# Designing a minibinder against neutral protease 2 homolog ARB_00849

The target was the probable neutral protease 2 homolog ARB_00849 from Arthroderma benhamiae.

Target sequence: TNIDTSSCTQGQLDALEGALYNSAALAQAAAEAAPSNLNTVAEFFKSTSSSTVNTIVSRLQSVASESSYVDYGSTTYYCTDSMNGCSPGVLAYTLPDQNLIFNCPIYYSDLPALAQSCYEQDQATTTLHEMTHNSAVVSPFCDDLGYGYEDATSLSAAQAIQNADSYALFANGKLILHLHEKSGF

Starting binder: MSVYILTDEAIYEYIKKKGSEILEKEPGNGEVKDLLDKATEAYKNKDYAELRKIAERMLEIHLEVFQ

In silico complex, binder last:
Amino acid sequence: TNIDTSSCTQGQLDALEGALYNSAALAQAAAEAAPSNLNTVAEFFKSTSSSTVNTIVSRLQSVASESSYVDYGSTTYYCTDSMNGCSPGVLAYTLPDQNLIFNCPIYYSDLPALAQSCYEQDQATTTLHEMTHNSAVVSPFCDDLGYGYEDATSLSAAQAIQNADSYALFANGKLILHLHEKSGF
Amino acid sequence: MSVYILTDEAIYEYIKKKGSEILEKEPGNGEVKDLLDKATEAYKNKDYAELRKIAERMLEIHLEVFQ
Repeated sequence: TNIDTSSCTQGQLDALEGALYNSAALAQAAAEAAPSNLNTVAEFFKSTSSSTVNTIVSRLQSVASESSYVDYGSTTYYCTDSMNGCSPGVLAYTLPDQNLIFNCPIYYSDLPALAQSCYEQDQATTTLHEMTHNSAVVSPFCDDLGYGYEDATSLSAAQAIQNADSYALFANGKLILHLHEKSGF
Repeated sequence: MSVYILTDEAIYEYIKKKGSEILEKEPGNGEVKDLLDKATEAYKNKDYAELRKIAERMLEIHLEVFQ
């Protein structure tokens, strides 16, 4: 990911670099977990076929690769709203054909770096979600067909495979559940 | 276009805000007026999937108008 650092305060840059690191770790862990966690794949993606598993793994590996390094890949990530896409209640927005991501103010003020509860929003999974919208990272790029656990797990297989939040929840739920199980969640 | 909006209720407010910004600059924009009408109907029906599609289209128009 290529960060437009001129759009960033130091605090925002630190948060975004942390989110990229955590997003890459979550995406890689989810890609590694998917082939041996078919019940979870079925829960989020409604299919356990080798085609489905291979697609999920390939897309999560692409997100992990894009997020692992700065000055790398096809995404340009802005810390702030240089194209006036933000409004109250907006976390981020993406221009899929241009591979541009923009964070909004509440990404920094309202989200932790990593959520403490399963399927709650954080900076890492928001960034993972936005990466699936970029055409150079995921092809065809994902849409927003359902947000949150209930809506995402109510989608059909054809919908879920194209739903940005399905990947973020799958990755977040796997890592967050593991961490919280050890802490007594 | 993708706009990650924190709550379902905030989607309708987003559409209205971006739509009003466009109409201030282009008062005769028929597509934006039609999208605002469709958004009101979708909001009444709690059709948040349709509202999200409208929000994405509204942002696309906004970017074209304000370049």

All structures and binding effects described here were predicted by computation, and none was measured in a laboratory.

## The binder's strand and the cleft around target His129

The first trial changed binder serine 2 to valine, tyrosine 4 to glycine, glutamate 21 to glycine and leucine 63 to isoleucine. It ranked far worse than the starting design, which remained the incumbent. Binder Tyr4 had rested against target Leu91, Thr126, His129, Glu130 and Tyr147, while Ser2 had hydrogen-bonded to target His133 and Asp144. Emptying that cleft was a plausible cause, but the variant could not be placed reliably and no replacement was isolated.

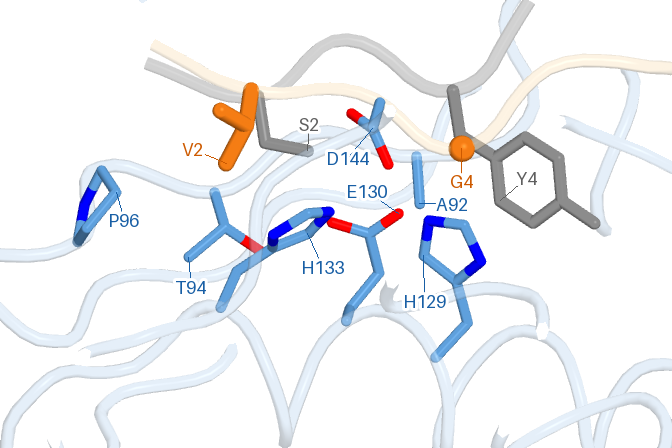
Tyrosine 4 to glycine and serine 2 to valine near target His129, Glu130, His133 and Asp144, with old side chains gray, new ones orange and target residues blue. Only one of the repeated predictions is pictured each time, with dashes for its possible hydrogen bonds; some don't hold up in repeat predictions, and the text doesn't count them.

Trial 2 changed binder tyrosine 4 to aspartate, leucine 6 to tyrosine, lysine 18 to serine and arginine 52 to tyrosine. The result was predicted to bind far worse and was dropped. No dependable complex emerged. Aspartate may have been repelled by target Glu130, and serine was perhaps too short to keep the lysine's hydrogen bonds to the backbone of target Asn84 and Cys86.

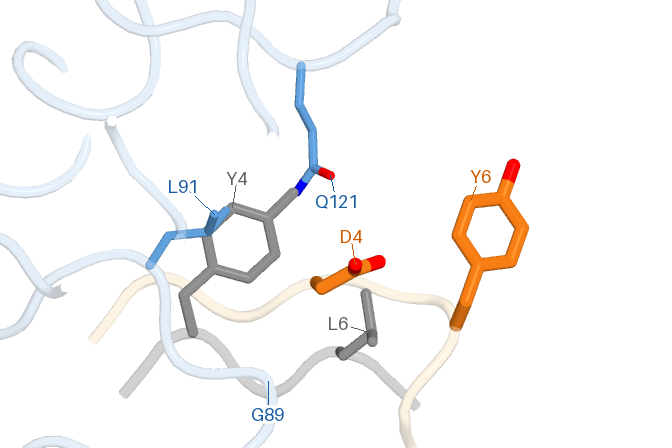
Tyrosine 4 to aspartate and leucine 6 to tyrosine, with target Gly89, Leu91 and Gln121 and the old binder overlaid on the new pose.

In trial 3, binder serine 2 to glycine and tyrosine 4 to phenylalanine were predicted to impair binding, so the incumbent stood. Backbone pairing with target Leu91, Ala92 and Thr94 survived. However, the serine's hydrogen bonds to target His133 and Asp144 disappeared, as did the tyrosine's to target Gln121 and Asp165. New contacts from binder Val3 and Arg52 apparently could not make up for the missing hydroxyls.

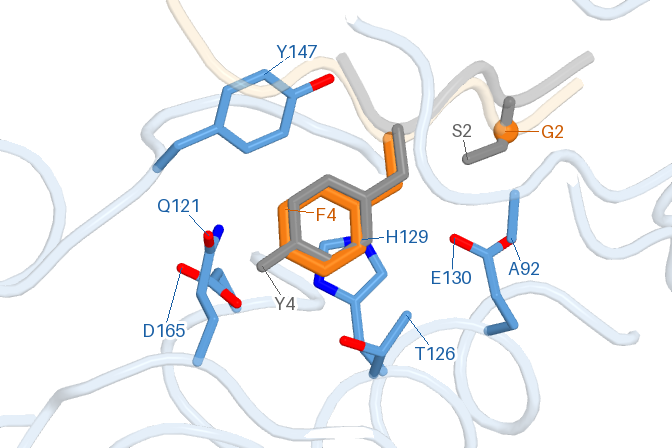
Tyrosine 4 to phenylalanine and serine 2 to glycine, with target Gln121, His129, Glu130 and Asp165.

Trial 4, binder arginine 52 to leucine, ranked about the same and was not kept. Leucine still lay against target Tyr147 and also met Asp144, suggesting that a positive charge was dispensable here.

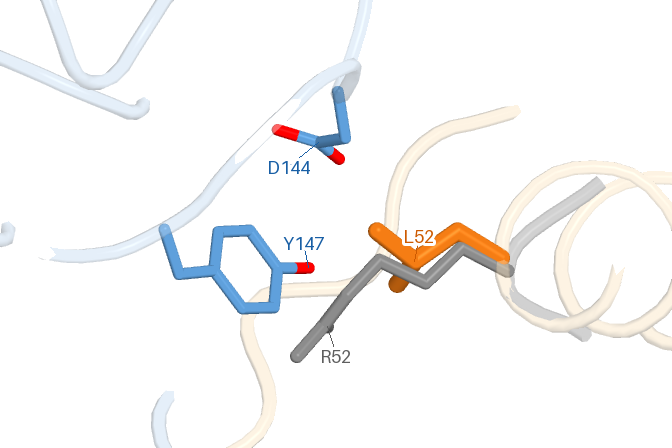
Arginine 52 to leucine beside target Asp144 and Tyr147.

Trial 5 changed binder tyrosine 4 to histidine. The modelled interface improved, making this the incumbent. Histidine preserved the backbone pairing and the packing against target Leu91, His129 and Tyr147. It gave up the hydrogen bonds to target Gln121 and Asp165 and formed one to Glu130. A ring able to donate a hydrogen bond probably suited that carboxylate better than one that merely pressed against it.

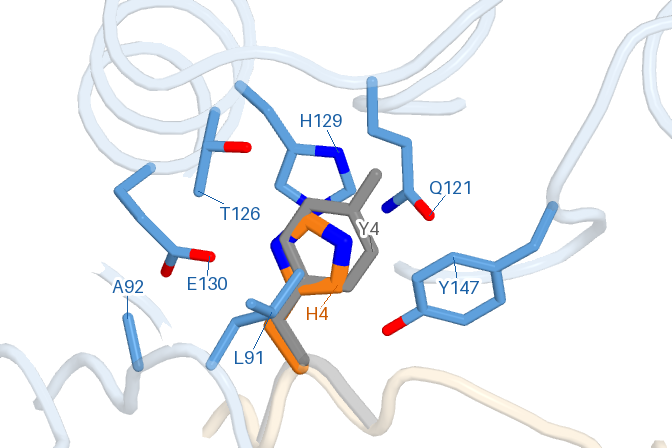
Tyrosine 4 to histidine among target Leu91, His129, Glu130 and Tyr147.

## The strand's flanks and the target surface from Met83 to Leu95

Trial 6 changed binder serine 2 to leucine, serine 20 to alanine, asparagine 29 to tyrosine and arginine 52 to phenylalanine. It ranked far worse and was discarded. Its binding geometry was uncertain, but leucine could not have supplied the serine's side-chain hydrogen bonds to target His133 and Asp144. Binder positions 20 and 29 had made no consistent target contact.

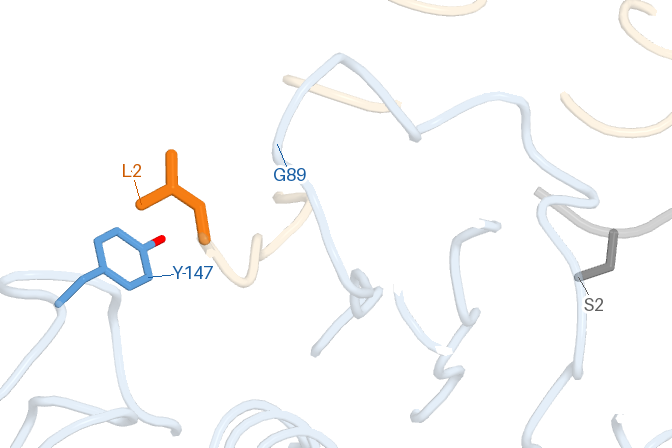
Serine 2 to leucine, with target Gly89 and Tyr147 and the old binder superimposed on the new pose.

With binder isoleucine 5 to methionine, tyrosine 14 to asparagine and glutamate 21 to glutamine, trial 7 was predicted to bind far worse, leaving the incumbent in place. There was no trustworthy pose. Ile5 and Glu21 had only grazed the target, whereas Tyr14 had covered target Gly85, Ser87 and Val90 and bonded to the Gly85 backbone. Losing that ring seemed the likeliest explanation.

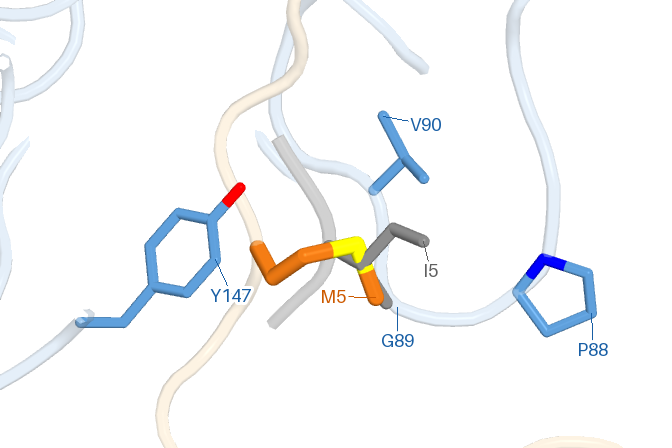
Isoleucine 5 to methionine near target Pro88, Gly89, Val90 and Tyr147.

Trial 8 changed binder methionine 1 to isoleucine, lysine 18 to histidine and arginine 52 to leucine. Predicted binding was greatly impaired, and none was retained. The binder's placement was unresolved. Since Leu52 had been tolerated earlier, suspicion fell on the loss of Met1, which had leaned on target Leu95, or Lys18, which had reached the target loop around Asn84.

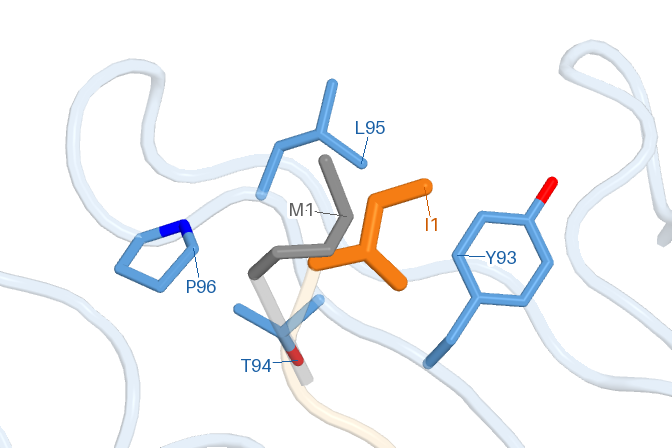
Methionine 1 to isoleucine alongside target Tyr93, Thr94, Leu95 and Pro96.

Trial 9 paired binder alanine 49 to arginine with leucine 63 to isoleucine. It ranked better and became the incumbent. The long arginine donated a hydrogen bond to the backbone of target Leu145, where alanine had made no lasting contact. Ile63 kept the hydrophobic packing against target Met83 and Leu95, while binder Lys17 lost touch with target Ser87 and Pro88. The new bond may have helped, though neither replacement was tested alone.

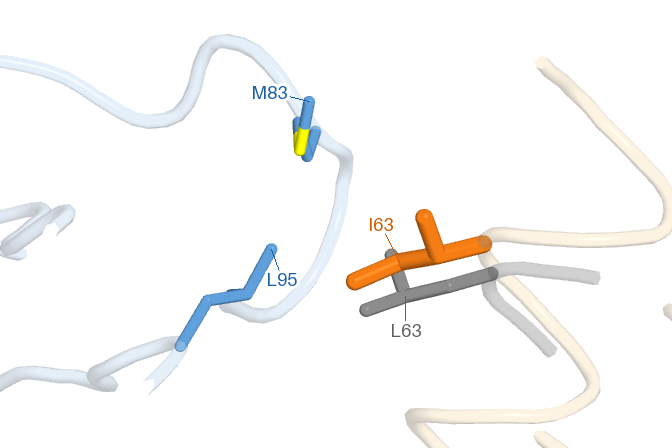
Leucine 63 to isoleucine against target Met83 and Leu95.

Trial 10 changed binder methionine 1 to histidine, serine 2 to tyrosine and lysine 18 to asparagine. The modelled interface deteriorated sharply, and the incumbent stayed. Tyr2 reached target Pro96, Phe141, Cys142 and Asp143 but lacked the serine's hydrogen bonds to His133 and Asp144. Binder Asn18 only brushed the target loop that lysine had bonded to. The added contacts apparently did not offset these losses.

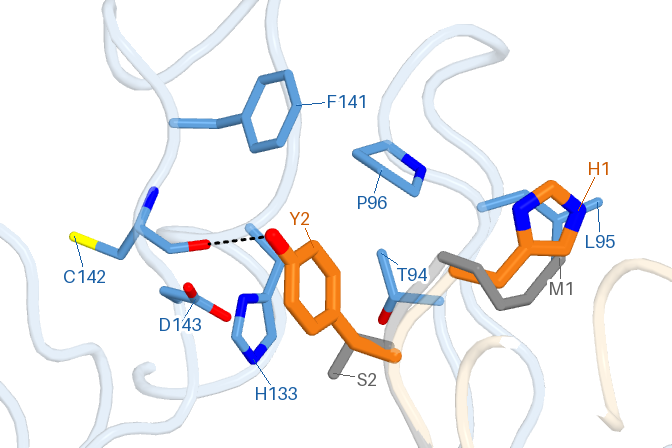
Serine 2 to tyrosine and methionine 1 to histidine, with target Leu95, Pro96, His133 and Phe141.

## The rim at target Asp110, Tyr147 and Asp151

Trial 11, binder leucine 6 to lysine, was predicted to bind slightly better and took over as incumbent. Lysine retained the backbone bond to target Gly89, and its hydrocarbon stem lay against target Leu91 and Ile106 as leucine had. Its charged tip added a salt bridge to target Asp110, the likely source of the small gain.

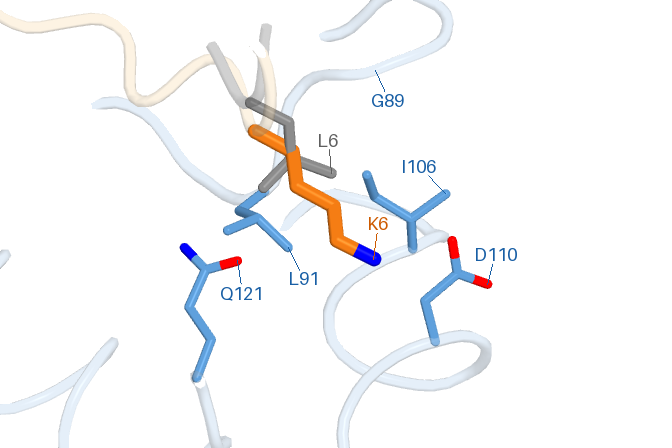
Leucine 6 to lysine with target Gly89, Leu91, Ile106 and Asp110.

Trial 12 changed binder lysine 6 to leucine, arginine 52 to tyrosine and histidine 62 to valine. This combination ranked worse and was set aside. Tyr52 lay against target Leu145 and Tyr147, and Val62 against target Asn84, but the salt bridge to target Asp110 was gone. That fitted a preference for lysine at position 6 without proving it caused the whole decline.

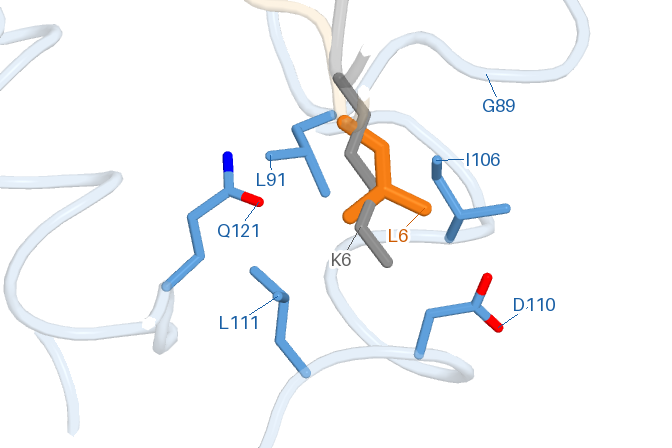
Lysine 6 to leucine with target Leu91, Ile106 and Asp110.

Trial 13 changed binder isoleucine 5 to phenylalanine, aspartate 8 to lysine, alanine 10 to histidine and histidine 62 to valine. Together they were predicted to improve binding, and all were carried forward. Phe5 turned glancing contacts with target Val90 and Tyr147 into packing. Lys8 formed a salt bridge with target Asp151, where aspartate had brought like charges together. Binder His10 met target Gly89, and Val62 settled against target Asn84. Any of these could have contributed.

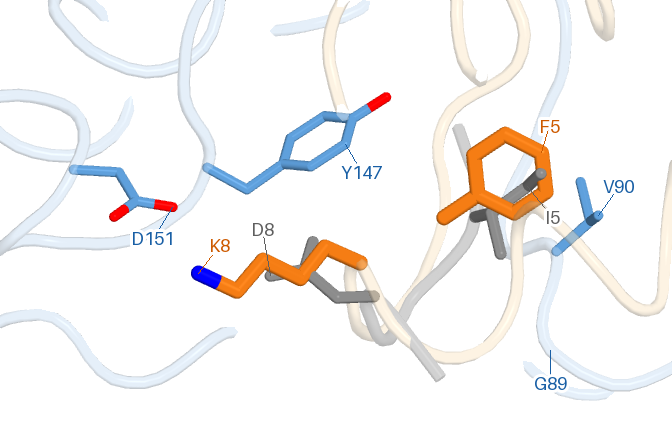
Isoleucine 5 to phenylalanine and aspartate 8 to lysine, with target Gly89, Val90, Tyr147 and Asp151.

Trial 14 changed binder serine 2 to asparagine, phenylalanine 5 to alanine, histidine 10 to tyrosine and tyrosine 14 to serine. It ranked far worse, so the incumbent held. No reliable arrangement was found. Both Phe5 and Tyr14 had rested on target Val90, and shrinking them together probably uncovered that hydrophobic patch.

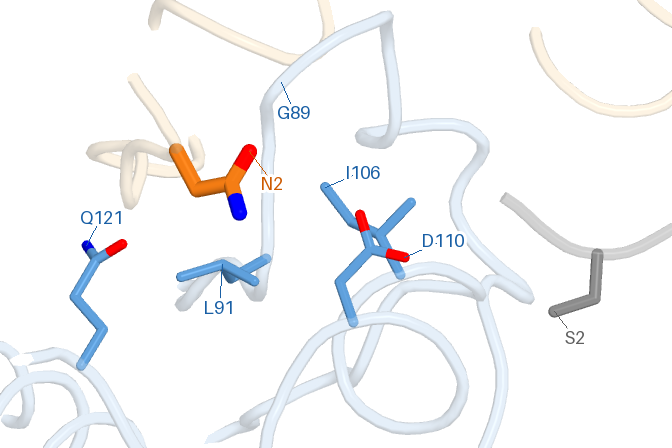
Serine 2 to asparagine, with target Gly89, Leu91, Ile106 and Asp110 and the old binder laid over the new pose.

Trial 15 changed binder isoleucine 11 to alanine, arginine 52 to tyrosine and phenylalanine 66 to asparagine. The modelled interface improved slightly, giving a new incumbent. Tyr52 stayed against target Tyr147 but lost the arginine's bonds to the backbone of Asp144 and Leu145. Binder Arg49 gained packing against target Leu145, while Ser2 lost its bond to target Asp144. Binder positions 11 and 66 had little or no target contact. The contacts did not clearly explain the gain.

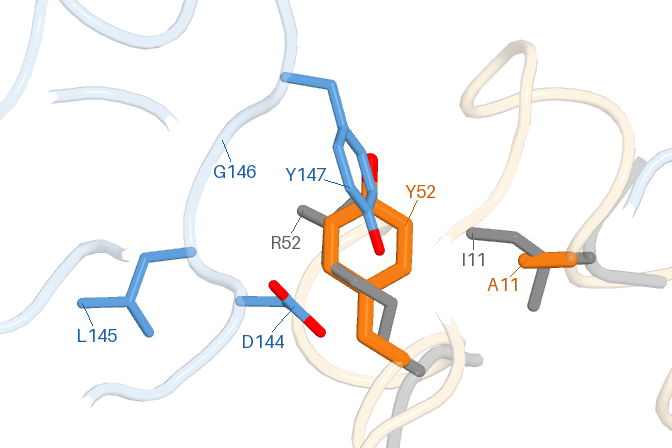
Arginine 52 to tyrosine and isoleucine 11 to alanine, with target Asp144, Leu145, Gly146 and Tyr147.

## The interface as a whole

The design from trial 15 was the best overall, with a confidently modelled interface, and was predicted to bind far better than the start. Its replacements were His4, Phe5, Lys6, Lys8, His10, Ala11, Arg49, Tyr52, Val62, Ile63 and Asn66.

Final binder: MSVHFKTKEHAYEYIKKKGSEILEKEPGNGEVKDLLDKATEAYKNKDYRELYKIAERMLEIVIEVNQ

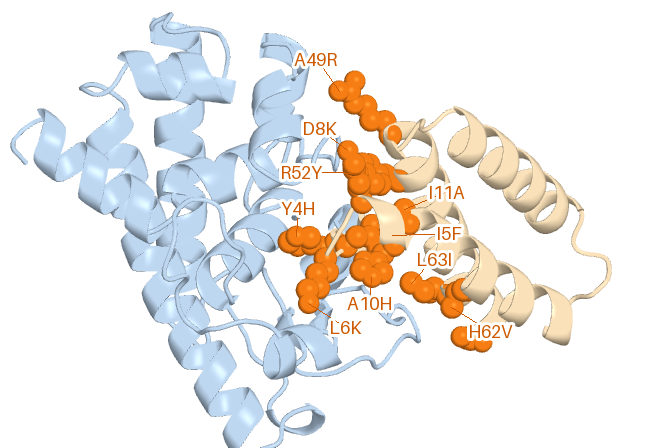
The final complex, with the target pale blue, the binder pale orange and side chains that differ from the start as orange spheres.

The predictions favored a binder strand paired with target Leu91, Ala92 and Thr94. The clearest preferences, each tested alone, were histidine at binder position 4, bonding to target Glu130, and more modestly lysine at 6, reaching target Asp110.

Grouped replacements gave less direct support for aromatic rings at binder positions 5 and 14 over target Val90, a positive charge at 8 facing target Asp151, and long hydrogen-bond donors at 18 and 49 for the target backbone. Binder position 63 accepted leucine or isoleucine against target Met83 and Leu95, and position 52 accepted arginine, leucine or tyrosine against target Tyr147.

The predictions disfavored designs that replaced the binder's small, polar Ser2, put glycine or aspartate at position 4, removed the Tyr14 ring or shortened Lys18. Those replacements always came with others, so their individual costs remained uncertain.